The starting design is a 63-residue helical minibinder that has no well-defined position on its target, a TetR/AcrR family transcriptional regulator from Lachnospiraceae. All structures and outcomes described here are computed predictions, and none has been checked by experiment.

Target sequence: MYKKQTSTVALQSQKWIAQALLRLLEQYSFKEITVTQICLEAGLVRKTFYRNFRTKEDIIHYIIDQLFLSFQTVFDIRTTPPLEIFTHYYEYWAKEKRLLTILHRDELFYLLTRKYVEYVDSVNLYFFQSHNGAFAELESYAVRFIAGGMVSILEHWLECGFKEPIDKLTQLTETLLLSANMYLSSSHLD

Starting binder sequence: MSEEVLKEIFEIMGEGKDEESAEEAWRRVQQLLKENPDDLDEFGPMFFFFLYIASLALSSLFS

The predicted pose of the binder on its target:
């Protein structure tokens, strides 16, 4: 969607354009915002915009990608205890309440959901290419169900004004994953 | 991430079918990632987050 860049100047232009859009979204709906307004806010000409983005929607894809990359700022996957992973997951999204609220307000939250599916499909591709079990087809459905459930919980938490505390959401998420695991084990009589 | 490291990660997570918990298997994955510091950047942390989730959901199916 947005153009992949490697030069320092091009990477900085993408950041400035994205930050300009985020500032405008504090005051205007996404539908009302024009490319011209984004360029004026960023202090950039339209030619520089079109070197980086085809449409204003492509900026949202860039923002979501940066959001997923910044997840590492709340934990290091190499060292974080497994029991703390869901706490850190909800802590991260709690830091992004304003952005999540804007995405939901402007009917853009589905782009976050699609990004979850992209990560799930990437994991499923690598997982099943290496070795097939008896349930390779069903495993992809289970991973999709879990990821879909997690993004649905996140959207509901947002819709409820983020009122539920993180430790309760973490406990719920862990309980649901353990319950699904116990069900699959008992169904296969292993 | 090299294909060898990724294959080893999936083998570790699939081997968790005995009395080893998914948590213990994930700690072994974490050690492998520490030993291969250049590979994490290719996929980013959300890929490994979803890999961990997939492992938890499916651990009993590899028993």

Each mutant is made from, and compared with, the working design, meaning the best one so far. Swaps always refer to binder residues.

## Mutant 1: L33E

L33E, in helix 2, ranks lower than the starting design. It replaces a hydrophobic side chain with a charged one, but neither version docks reliably, so contacts cannot explain the loss.

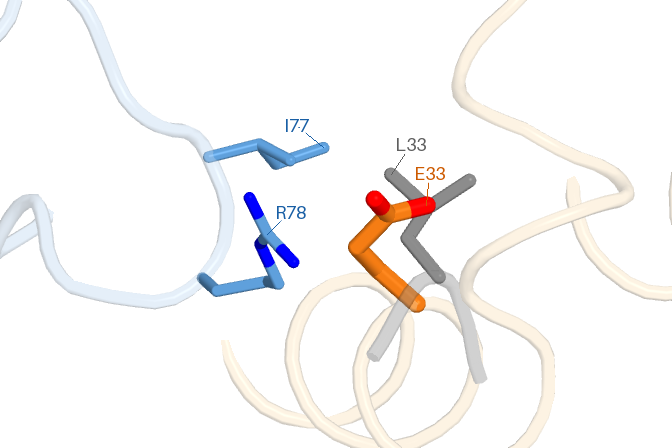
The L33E swap near target I77 and R78, with the old side chain in gray, the new one in orange and target residues in blue. Here and below, any dashes link polar atoms that lie close in one sampled model; the text goes by what most predictions agree on, which may be fewer bonds.

## Mutant 2: P45A and A54L

With P45A and A54L together in helix 4, the design ranks worse. The pair removes a rigid proline and adds hydrophobic bulk farther along the helix. Placement remains uncertain, and neither swap can be blamed individually.

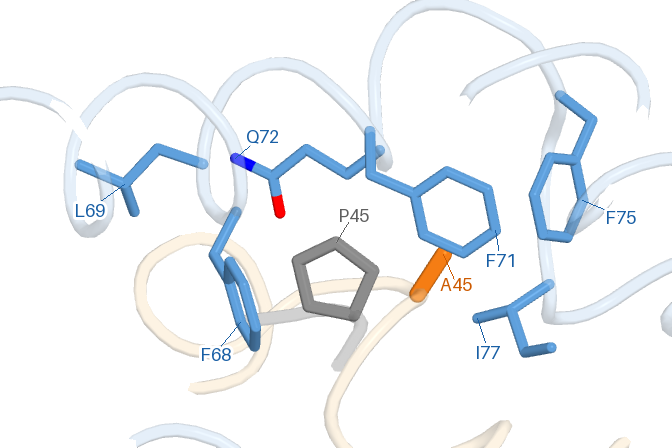
P45A with target F68, L69, F71, Q72, F75 and I77.

## Mutant 3: F47Y and F49M

F47Y and F49M give a predicted loss. One helix 4 ring gains a hydroxyl and another becomes a flexible chain, but there is still no settled interface from which to read a cause.

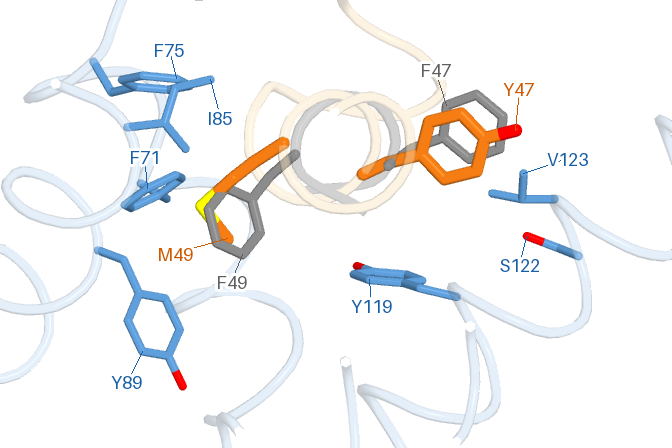
F49M and F47Y among target residues including F71, I85, Y89, Y119 and V123.

## Mutant 4: P37K and P45K

The mutant carrying P37K in helix 3 and P45K in helix 4 ranks lower. Both swaps trade a backbone constraint for a long, positively charged side chain. The binder again finds no clear position, and the starting design remains the working design.

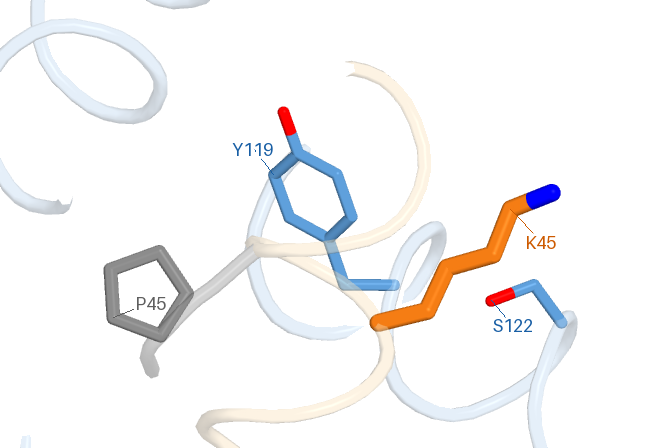
P45K near target Y119 and S122, with the old binder laid onto the new pose.

## Mutant 5: I53A

I53A, in helix 4, ranks higher and becomes the working design. The binder now takes up a defined position, with A53 against target F86. A plausible reading is that the branched isoleucine is too bulky here, whereas alanine lets the helix settle onto the hydrophobic surface.

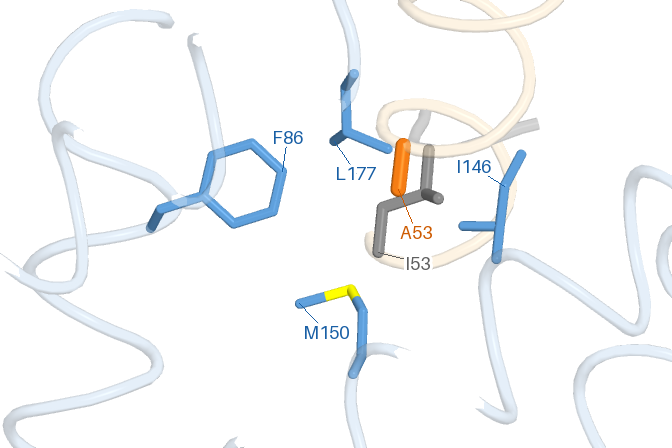
I53A with target F86, I146, M150 and L177.

## Mutant 6: E19K and A54L

When E19K and A54L are added, the modelled interface improves, and both are carried forward. In helix 2, K19 keeps the contact that E19 makes with target L178 and adds a salt bridge to target E174. In helix 4, A54 only grazes target V143 and I146, while leucine rests against both and reaches V120 and V123.

Binder P45, F47 and F50 gain contacts with target L69, Y119 and V120, respectively, while binder F10 leaves Y126 and S130. Charge pairing and fuller hydrophobic packing may both help. A54L also appears in the lower-ranking mutant 2, so its effect may depend on the surrounding sequence.

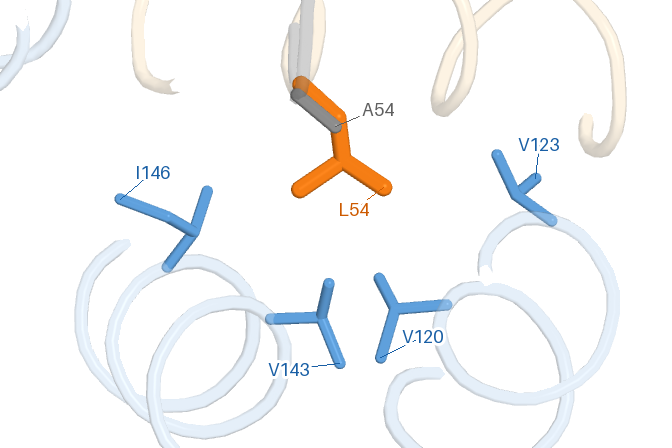
A54L with target V120, V123, V143 and I146.

## Mutant 7: K34Q and M46T

K34Q with M46T ranks far worse, and the binder no longer docks reliably. In the working design, K34 of helix 2 lies against target R78, and M46 of helix 4 sits among target F68, F71, Y89 and Y119. A short, polar threonine probably fills that aromatic pocket poorly, although K34Q may share the blame.

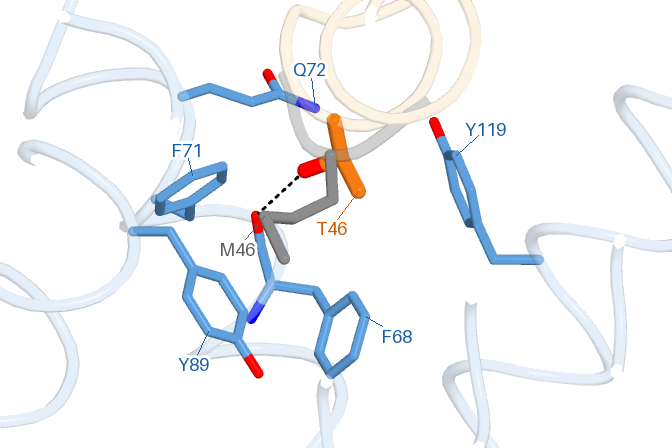
M46T with target F68, F71, Q72, Y89 and Y119.

## Mutant 8: P45G and F50L

A large predicted loss follows P45G and F50L, both in helix 4. Before the swaps, P45 touches target L69, F71 and Q72, and F50 meets Y116, Y119 and V120; afterwards, the binder's position is unresolved. Both replacements offer less packing surface and glycine loosens the backbone, any of which could contribute.

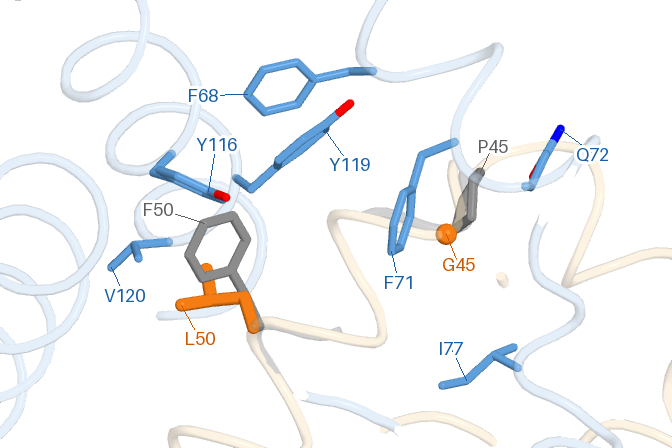
P45G and F50L with target F68, F71, Q72, I77, Y116, Y119 and V120.

## Mutant 9: L6Q

L6Q, in helix 1, ranks far lower. The leucine lies against the rings of target Y126 and F127, and with glutamine the binder has no dependable placement. This single swap suggests that position 6 needs a hydrophobic side chain, whether for that contact or for the binder's own fold.

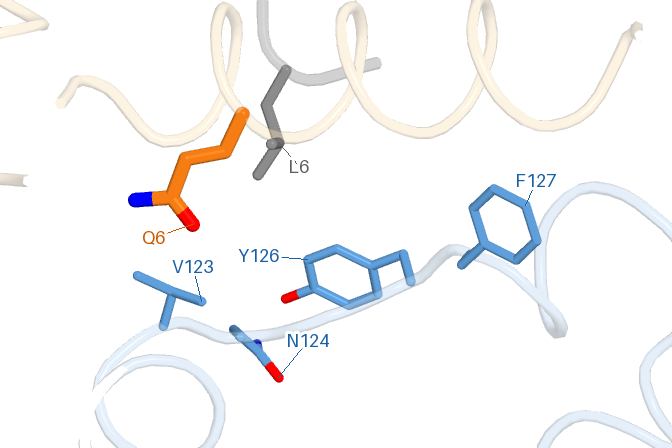
L6Q with target V123, N124, Y126 and F127.

## Mutant 10: L51I

With L51I in helix 4, the modelled interface deteriorates. Leucine contacts target V123 and F127, but isoleucine only brushes V123. Binder L33 gains target R78, while binder E23, F48 and L54 lose L83, I77 and V120, respectively. Because the two side chains are isomers, shape is the likely cause: branching next to the backbone seems to fit less well.

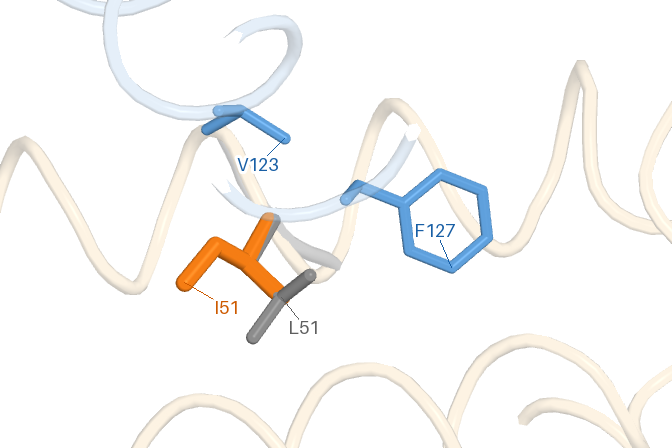
L51I with target V123 and F127.

## Mutant 11: E23Y, P37D and D38W

The combination of E23Y, P37D and D38W ranks far worse and leaves no defined interface. In the working design, E23 of helix 2 rests on target P82 and L83. In helix 3, the P37 backbone hydrogen-bonds to target R78, while D38 has no consistent partner. New bulk or an altered backbone could be responsible, but the effects cannot be separated.

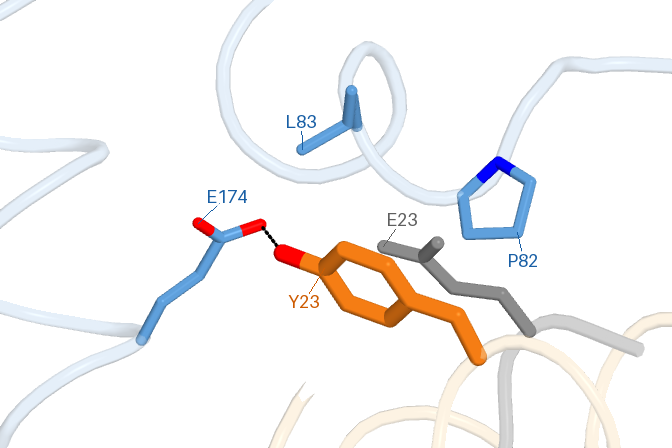
E23Y with target P82, L83 and E174.

## Mutant 12: P45M

P45M alone brings a large predicted loss. The proline's contacts with target L69, F71 and Q72 give way to an uncertain placement. Alanine, lysine and glycine at this position also appear in lower-ranking mutants, though alongside other swaps. Since even hydrophobic methionine cannot substitute, proline's compact ring or its backbone constraint early in helix 4 probably matters.

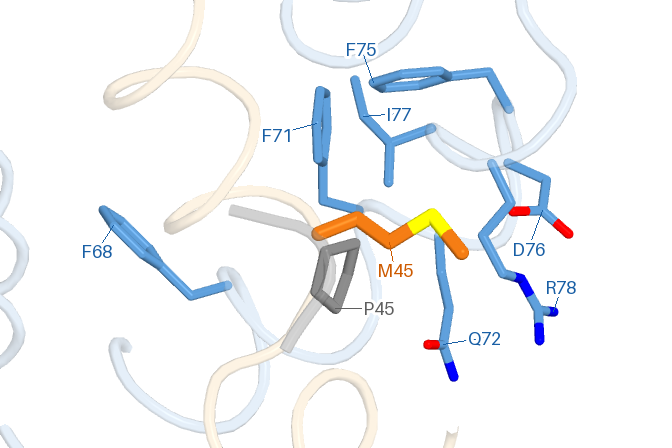
P45M with target F68, F71, Q72 and F75 to R78.

## Mutant 13: E23D and L40Y

E23D with L40Y ranks better and gives the new working design. The shorter D23 keeps target P82 but gives up L83, and in helix 3, Y40 lies on target I77 and R78 just as leucine does.

Elsewhere, binder Y52 gains a hydrogen bond to the backbone of target P82, and binder L33 and K19 gain packing with R78 and E174. Binder P45, F47 and A53 lose L69, Y119 and F86, respectively. The gain may reflect a small reseating of the binder, and neither swap can take sole credit.

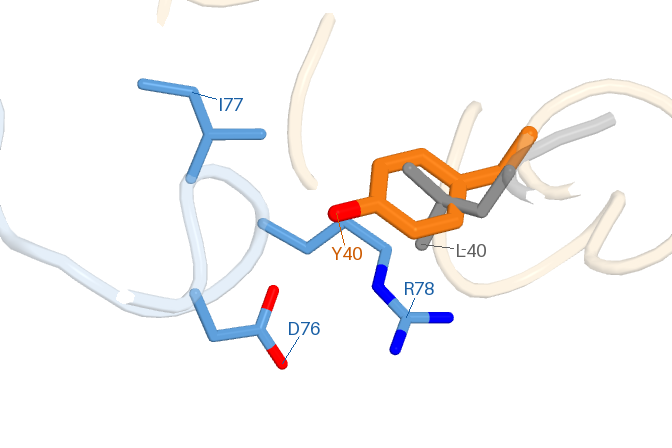
L40Y with target D76, I77 and R78.

## Mutant 14: L54N

L54N ranks lower. Leucine sits among target V120, V123, F128, V143 and I146, whereas asparagine loses F128 and makes only glancing contact with the rest. Binder Y52 also leaves target P82, and A53 shifts from M150 to F86. New contacts from binder F10 to Y126 and W26 to I85 do not compensate. Like the original alanine, asparagine appears to underfill this pocket, and its amide is poorly suited to nonpolar neighbours.

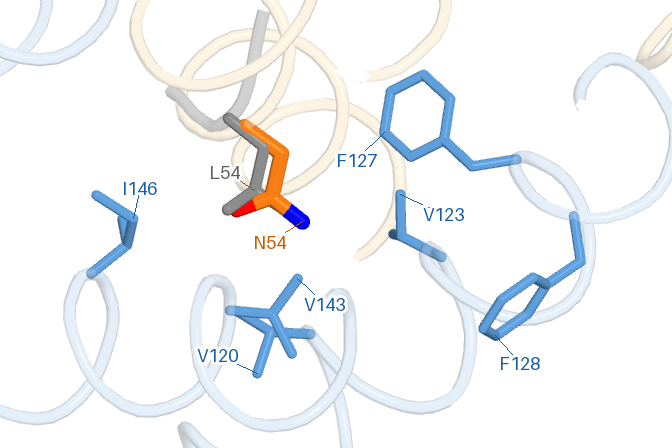
L54N with target V120, V123, F127, F128, V143 and I146.

## Mutant 15: F43L, F49Y and L58Y

Under F43L, F49Y and L58Y, the modelled interface deteriorates sharply. In helix 3, position 43 exchanges packing on target Y126 for a faint touch on Y119. In helix 4, Y49 keeps target I85 and Y89 but trades F86 and M150 for F71 and I77. Y58 hydrogen-bonds to the backbone of target A142 and V143, and its packing moves from V143 to L184 while retaining A142 and I146.

Binder W26 and M46 gain contacts, but F50 loses target Y119, L51 loses V123, and Y52 loses its bond to P82. The new hydrogen bonds apparently cannot offset the disturbed packing, though no swap is isolated as the cause.

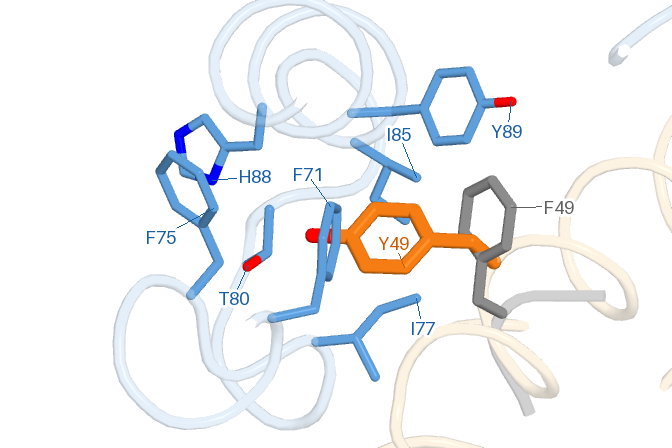
F49Y with target F71, F75, I77, T80, I85, H88 and Y89.

## Mutant 16: F10M, G16A and L61F

F10M, G16A and L61F yield a predicted gain, and all are kept. M10 in helix 1 preserves the contact with target F127, while the loop residue at 16 loses its marginal touch on target N181. Near the end of helix 4, F61 retains target F128 and E139, exchanges F135 for A142, and adds a backbone hydrogen bond to H131. Binder K19 stops packing against target E174. The changes around F61 offer a possible explanation, but the other swaps may contribute.

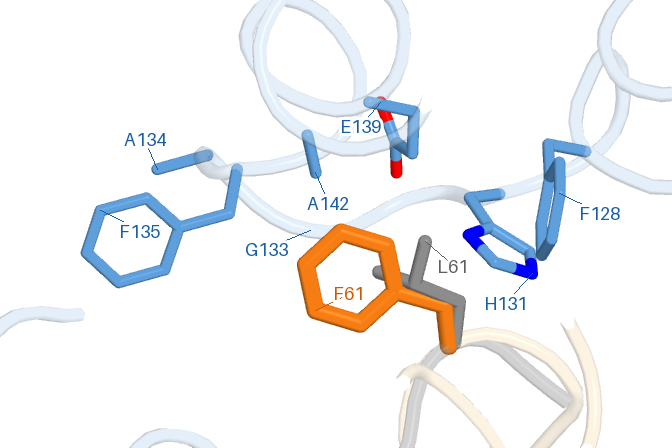
L61F with target F128, H131, F135, E139 and A142.

## Mutant 17: W26M

W26M, in helix 2, ranks about level with the working design and is not adopted. Methionine keeps tryptophan's contact with target P82 and adds I77 and I85, while binder F61 loses its hydrogen bond to H131. The changes may cancel, and this position seems to tolerate either hydrophobic side chain.

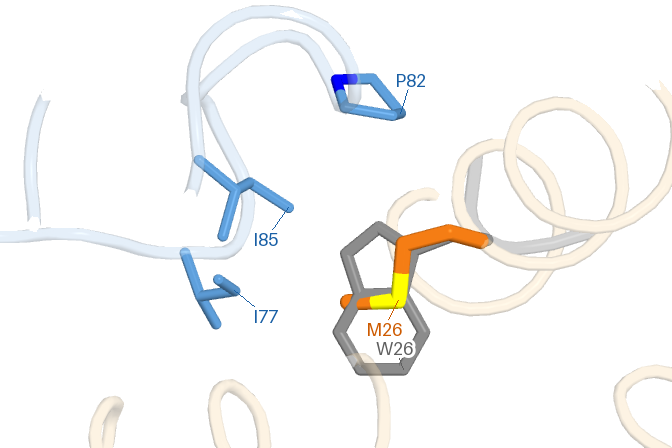
W26M with target I77, P82 and I85.

## The resulting design

Mutant 16 is the best overall, ranking far higher than the start, with a confidently predicted interface. It carries F10M, G16A, E19K, E23D, L40Y, I53A, A54L and L61F.

Final binder sequence: MSEEVLKEIMEIMGEAKDKESADEAWRRVQQLLKENPDDYDEFGPMFFFFLYALSLALSSFFS

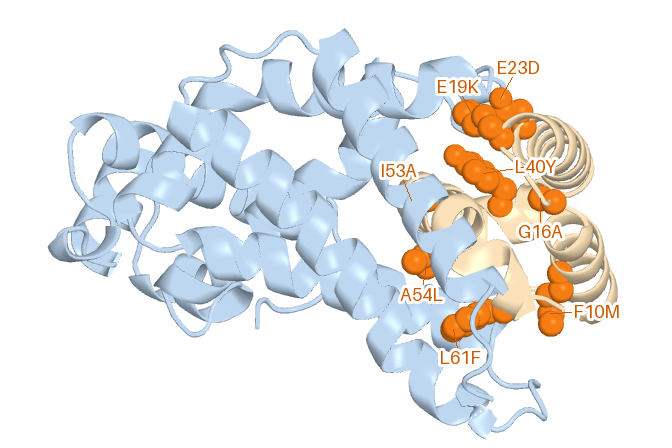
The final complex, with the target in pale blue, the binder in pale orange and side chains that differ from the start as orange spheres.

## What the target wants

The predictions favor a largely hydrophobic helix 4 as the core of the interface. Single swaps support proline at binder position 45, leucine at 51 against target V123 and F127, small alanine at 53 beside M150, and leucine at 54 among V120, V123, V143 and I146. In helix 1, they support a nonpolar residue at 6 against target Y126 and F127.

Less directly, the models favor keeping binder M46 among target F68, F71 and Y119, and phenylalanines at 43, 47, 49 and 50 against the aromatic-rich surface that includes F86, Y89, Y116 and Y126. Binder L56, L58, F61 and F62 extend the nonpolar face. At the edges, binder Q30 hydrogen-bonds to the backbone of target I77 and T80, Y52 to that of P82, and A57 and S59 to N181, while Y40 lies on I77 and R78. The K19 salt bridge is absent from the final model and appears dispensable.

The predictions argue against polar residues at 6 and 54, isoleucine at 51 or 53, and replacing P45. Added contacts or hydrogen bonds do not assure a higher rank, particularly when the central hydrophobic packing shifts.